# Design review: a minibinder against an Ltp family lipoprotein

The target was an Ltp family lipoprotein from Bacillota.

Target sequence, possibly a single domain: MQEKALHDDSVSVEYINALIKGIEYAKEMNMSKQRVYDQLSSDYGEQFSQDAAAWAVAHMSDIDWNANALAKAKFYRDDMHMSNNRVYQQLTSDYGERFTKEEADYAMAHIDSAD

Starting binder sequence: DDDEEEVSEEQVKENLAQLKKLLEKAKKGKITKDEVKEIVDLAVKNAKKLSPKHIDQLKSVAKNNKGLMNKKQKDKLKAVILGQ

All structures and outcomes described here were computed predictions, and none was tested experimentally.

## Candidate 1: L16Y/D56Y

With L16Y/D56Y, binding was predicted to be far looser than in the starting design. Binder Leu16, in helix 1, had rested against target Tyr44. Binder Asp56, in helix 3, had touched target Met29 and formed a salt bridge with Lys72, while lying near the like-charged Glu97. The double mutant could not be placed reliably on the target. Added bulk may have been the cause, but neither tyrosine could be singled out, and both were dropped.

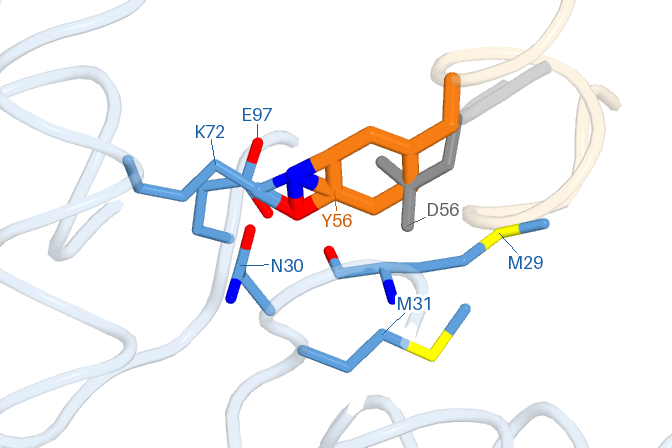
D56Y near target Met29, Lys72 and Glu97, with the old side chain in gray, the new one in orange and target residues in blue. In every panel, a dashed line is a polar contact in that particular model; only those that persist from model to model count as bonds in the text.

## Candidate 2: K59L/L82F

Swapping in K59L/L82F was predicted to leave a much weaker binder. In binder helix 3, Leu59 still met target Phe75 and Tyr76 but lacked the lysine's hydrogen bond to Tyr76 and salt bridge with Glu97. In helix 4, binder Phe82 lost the leucine's contact with target Met80 and its backbone hydrogen bond to Gln90. Binder Val12 and Lys78 also left target Tyr44 and Met80, respectively. Either mutation could have disturbed the fit, and neither was kept.

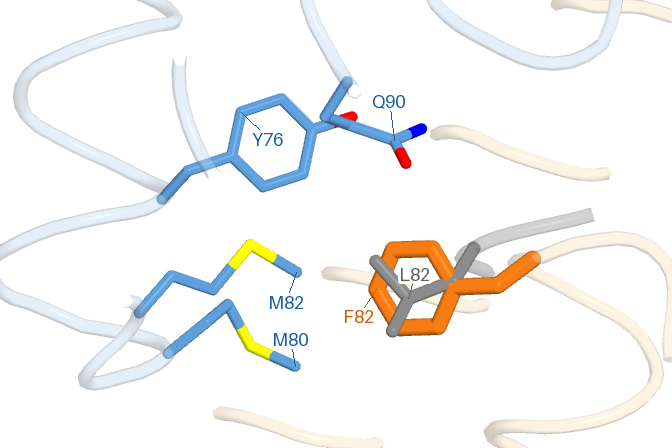
L82F among target Tyr76, Met80, Met82 and Gln90.

## Candidate 3: L16F

For the L16F variant, predicted affinity declined. Binder Phe16 lay against target Tyr44 as the leucine had, but binder Val12, a helical turn away, lost its own contact with that tyrosine. The larger ring may have crowded out its neighbor, and Leu16 stayed.

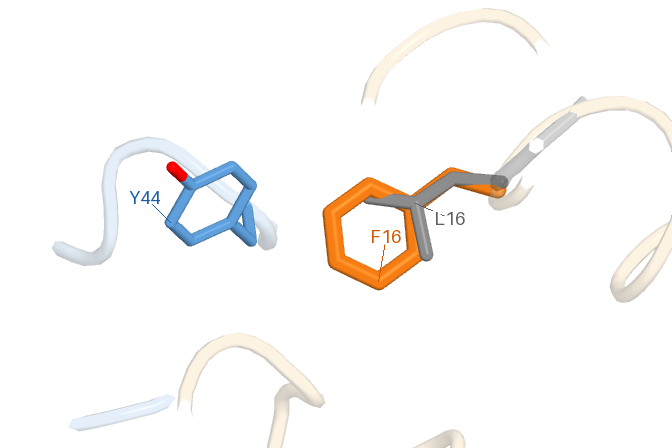
L16F beside target Tyr44.

## Candidate 4: K49L/S51L

The K49L/S51L variant bound the target far worse in the model. Binder Lys49, in helix 2, had leaned on target Tyr44, and binder Ser51, in the following loop, had hydrogen-bonded to target Gln39. A leucine side chain cannot make that bond, which offered a plausible explanation. However, no dependable bound arrangement emerged and the mutations' effects could not be separated. Both were discarded.

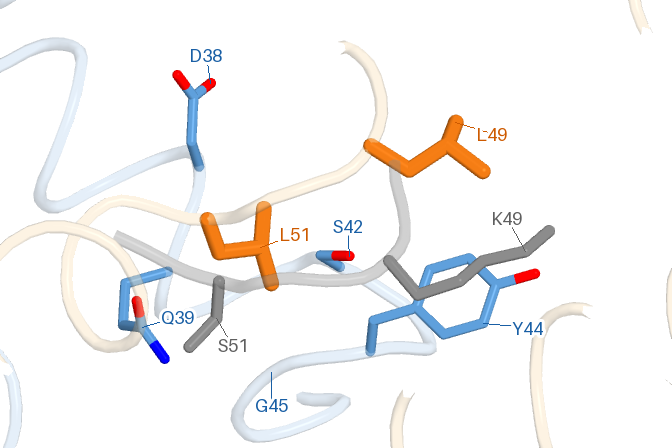
K49L/S51L with target Asp38, Gln39, Ser42, Tyr44 and Gly45.

## Candidate 5: D56T

For binding to the target, D56T was predicted to be strongly detrimental. Threonine removed the charge that had paired binder Asp56 with target Lys72, along with any repulsion from Glu97. That salt bridge may have mattered in this particular sequence, but the variant's placement was too uncertain to show what threonine did. The starting design remained the best design so far.

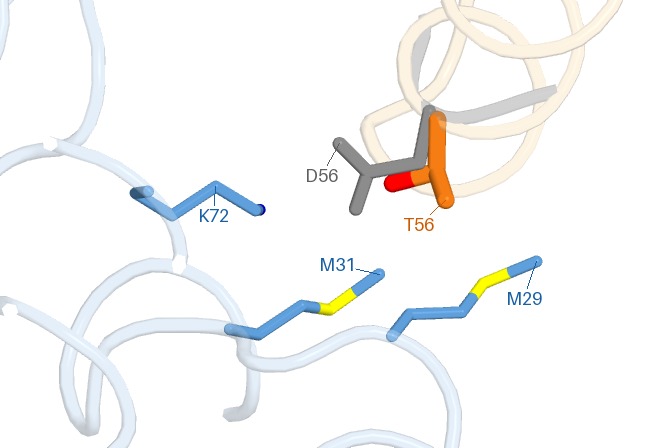
D56T laid onto the earlier design's pose, near target Met29, Met31 and Lys72.

## Candidate 6: K59R/L82F

With K59R/L82F, computed binding was far looser than in the best design so far. Arginine preserved the positive charge at binder position 59, which had sat close to target Lys72, while phenylalanine enlarged a binder side chain already surrounded by target residues. The model settled on no trustworthy complex, and the pair was dropped. L82F had now appeared in two poor candidates, which made it suspect without isolating its effect.

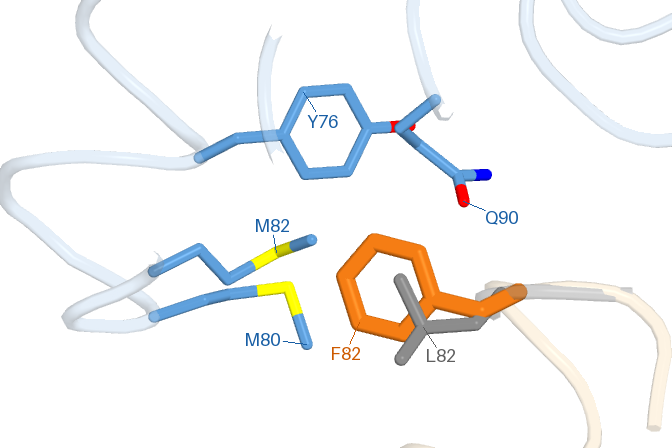
L82F laid onto the earlier design's pose, with target Tyr76, Met80, Met82 and Gln90.

## Candidate 7: K59Q

Swapping in K59Q gave a stronger predicted binder. Binder Lys59 had formed a salt bridge with target Glu97 at the cost of approaching the positive Lys72. Neutral Gln59 hydrogen-bonded to target Lys72, Tyr76 and Glu97 and stayed against Phe75. An amide can both donate and accept hydrogen bonds, so it probably suited this patch of mixed charge better than a cation did. K59Q was carried forward.

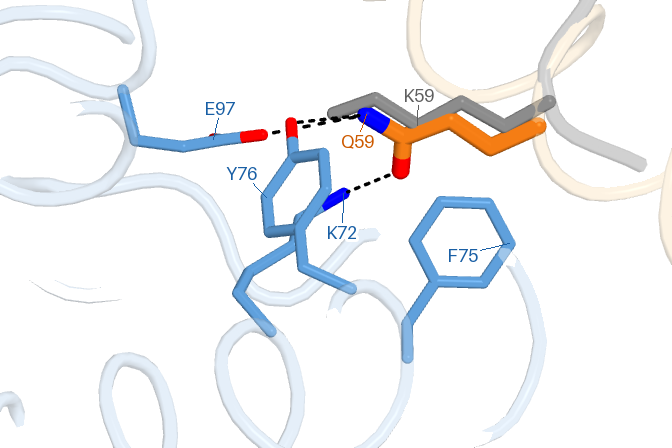
K59Q among target Lys72, Phe75, Tyr76 and Glu97.

## Candidate 8: E9D

For the E9D variant, modelled affinity held about steady against the K59Q design. Binder Glu9, in helix 1, had hydrogen-bonded to target Tyr44, whereas the shorter aspartate only grazed it. The bond therefore seemed to contribute little, and Glu9 was retained.

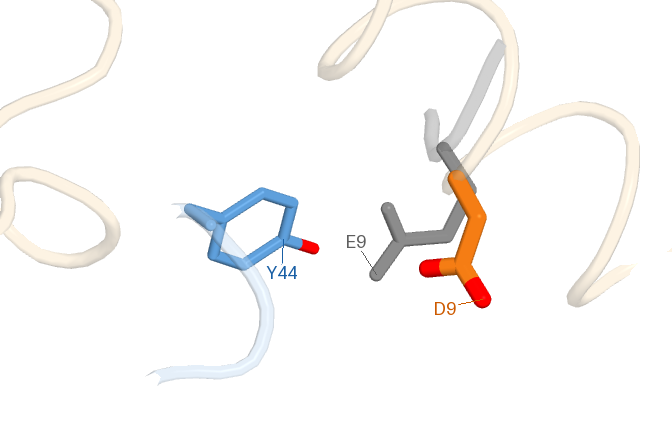
E9D beside target Tyr44.

## Candidate 9: K63V

The K63V variant was predicted to bind far worse. Binder Lys63, in helix 3, had lain against target Asp79 and formed a salt bridge with it. Valine lacks both the reach and the charge, and it is less favorable in a helix. Any of these could have contributed, since no convincing bound structure was available to distinguish them. Lys63 stayed.

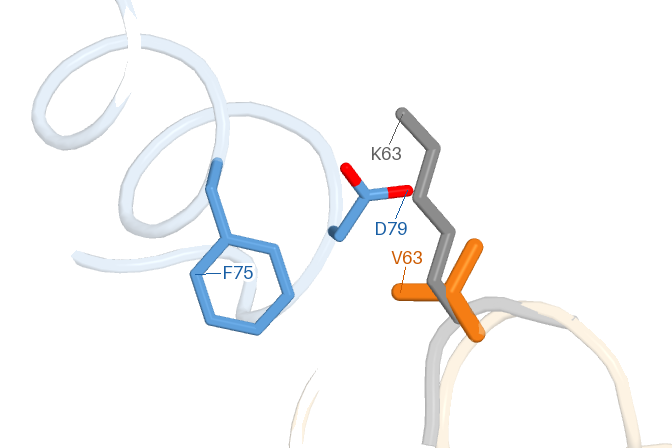
K63V laid onto the earlier design's pose, near target Phe75 and Asp79.

## Candidate 10: E9P/S51H

For predicted binding, E9P/S51H was highly detrimental. Binder Pro9 made no lasting target contact, and His51 lay against target Tyr44 without the serine's hydrogen bond to Gln39. Binder Lys49 left target Tyr44, and binder Pro52 left target Met31 and Arg35. New salt bridges joined binder Lys27 to target Glu28 and binder Asp56 to target Arg35, although Asp56 also neared target Glu97 again. The pattern suggested that the binder had shifted, and neither mutation was kept.

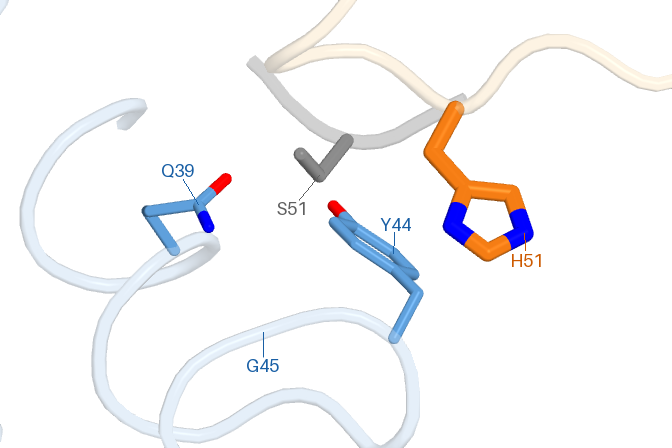
S51H with target Gln39, Tyr44 and Gly45.

## Candidate 11: A62Y

With A62Y, binding was predicted to be tighter than in the best design so far. Binder Ala62, in helix 3, had made no consistent contact, whereas tyrosine reached target Met80. Binder Lys66 also gained a hydrogen bond to the backbone of target Asp79. Aromatic rings pair well with methionine, and extending the interface there probably helped. A62Y joined K59Q.

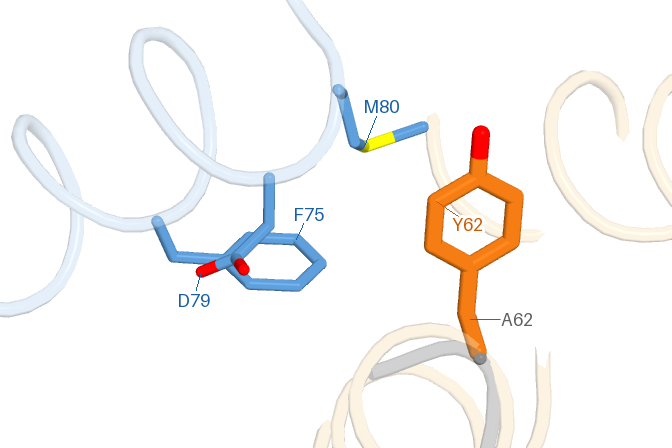
A62Y near target Phe75, Asp79 and Met80.

## Candidate 12: D56S

Swapping in D56S left a binder predicted to be about as good as the K59Q/A62Y design. Binder Ser56 still touched target Met29 and replaced the salt bridge to Lys72 with a hydrogen bond. In this background, a small neutral polar residue appeared sufficient. With no clear gain, the mutation was not adopted.

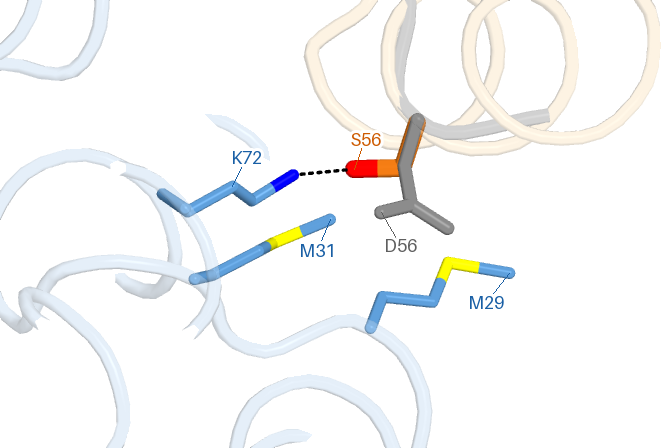
D56S with target Met29, Met31 and Lys72.

## Candidate 13: Q57F

For the Q57F variant, computed affinity fell. At this position in binder helix 3, glutamine and phenylalanine both rested on target Met29, so the contacts did not explain the decline. Placing a ring beside a methionine was evidently no guarantee of improvement, and Gln57 stayed.

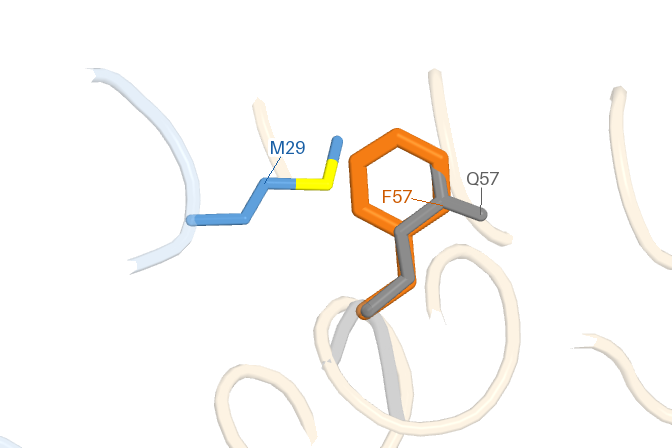
Q57F beside target Met29.

## Candidate 14: Q84E

The Q84E variant bound about the same in the model. The binder's terminal Gln84 had only brushed target Arg86, while glutamate formed a salt bridge with it. An ion pair at a chain end may gain little once lost mobility and competition from water are taken into account. The mutation was not carried forward.

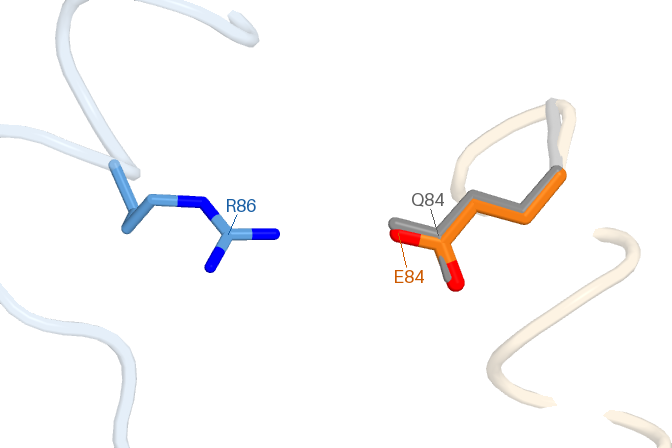
Q84E beside target Arg86.

## Candidate 15: S51F

For binding to the target, S51F was predicted to be severely detrimental. Binder Phe51 spread over target Gln39, Tyr44 and Gly45, but the hydrogen bond to Gln39 disappeared and binder Lys49 lost contact with target Tyr44. This single mutation suggested that the loop needed a small hydrogen-bonding side chain, consistent with the earlier leucine and histidine candidates. It was rejected.

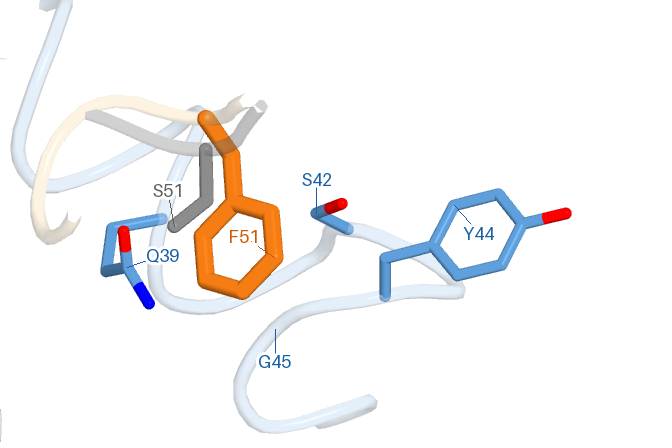
S51F among target Gln39, Ser42, Tyr44 and Gly45.

## Candidate 16: S51T/D56T

With S51T/D56T, modelled binding was tighter than in the best design so far. Binder Thr51 preserved the hydrogen bond to target Gln39 and added contact with Tyr44, plausibly through its extra methyl group. Binder Thr56 stayed against target Met29 and hydrogen-bonded to Lys72. The backbone of binder Leu82 also recovered the hydrogen bond to target Gln90 seen in the starting design.

Both mutations were kept, though neither could be credited alone. D56T had fared very poorly in the starting sequence, so its effect apparently depended on context. The replacement of nearby binder Lys59 may have made a negative charge dispensable, but positions 51 and 62 also differed.

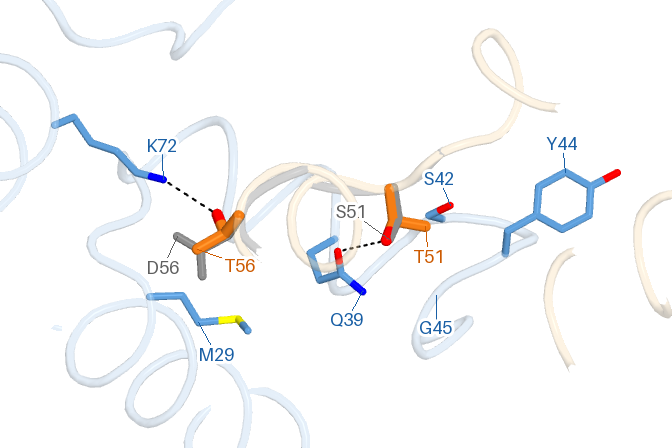
S51T/D56T with target Met29, Gln39, Tyr44 and Lys72.

## Candidate 17: E9I

Swapping in E9I left predicted binding about equal to that of the best design so far. Binder Glu9 by then made only glancing contact with target Tyr44, and isoleucine found no stable partner. As with E9D, the position seemed peripheral, and Glu9 stayed.

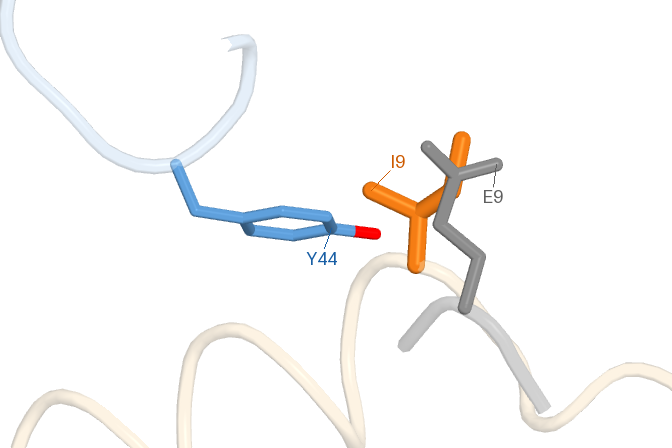
E9I with target Tyr44.

## Candidate 18: D1N/K53A

For the D1N/K53A variant, expected affinity held roughly steady. Binder residue 1 had no persistent target contact in either form. In helix 3, binder Ala53 retained the lysine's contacts with target Tyr25 and Met29 and its backbone hydrogen bond to Gln39, suggesting that the long charged side chain was unnecessary. Neither mutation was adopted.

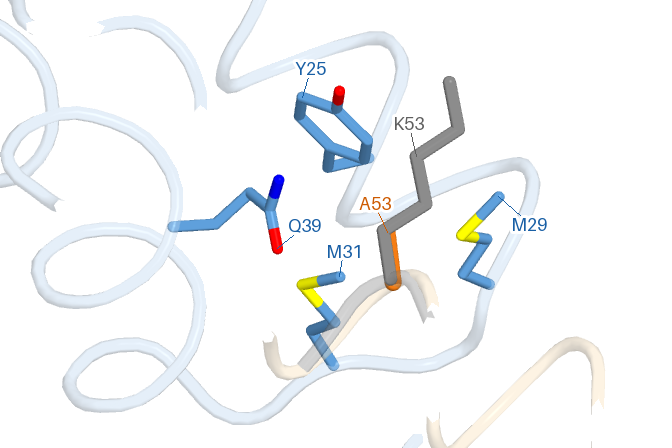
K53A near target Tyr25, Met29, Met31 and Gln39.

## Final design: S51T/D56T/K59Q/A62Y

The best design overall was candidate 16, carrying S51T/D56T/K59Q/A62Y. It was predicted to bind far better than the starting design, and its interface was modelled with confidence.

Final binder sequence: DDDEEEVSEEQVKENLAQLKKLLEKAKKGKITKDEVKEIVDLAVKNAKKLTPKHITQLQSVYKNNKGLMNKKQKDKLKAVILGQ

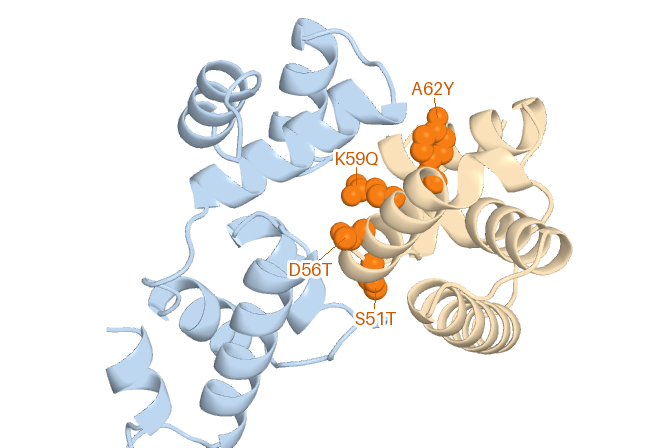
The final complex, with the target in pale blue, the binder in pale orange and the side chains changed by S51T/D56T/K59Q/A62Y as orange spheres.

## What the predictions favored

Binder helix 3 and the preceding loop carried most of the modelled interface. The predictions favored a neutral amide at binder position 59, linking target Lys72, Tyr76 and Glu97, and a tyrosine at binder position 62, reaching target Phe75 and Met80. They also favored a long positive side chain at binder position 63, opposite target Asp79. Binder position 51 did best with a small hydroxyl-bearing residue bonded to target Gln39. Binder position 56 suited a small polar partner for target Lys72, although neutral residues succeeded only in designs already carrying K59Q/A62Y.

On the flanks, the favored design kept binder Val12, Leu16 and Lys49 against target Tyr44, and binder Lys78, Ile81 and Leu82 against target Met80. Changes at binder positions 1, 9, 53 and 84 made little predicted difference, even when they added a salt bridge.

The predictions argued against bulky residues at binder position 51, phenylalanine at 16 or 57, and valine at 63. Tyrosine at 56, leucine or arginine at 59 and phenylalanine at 82 were also doubtful, though tried only in paired mutations. Overall, the models favored preserving well-matched polar contacts and adding an aromatic ring only where a small residue had fallen short of the target.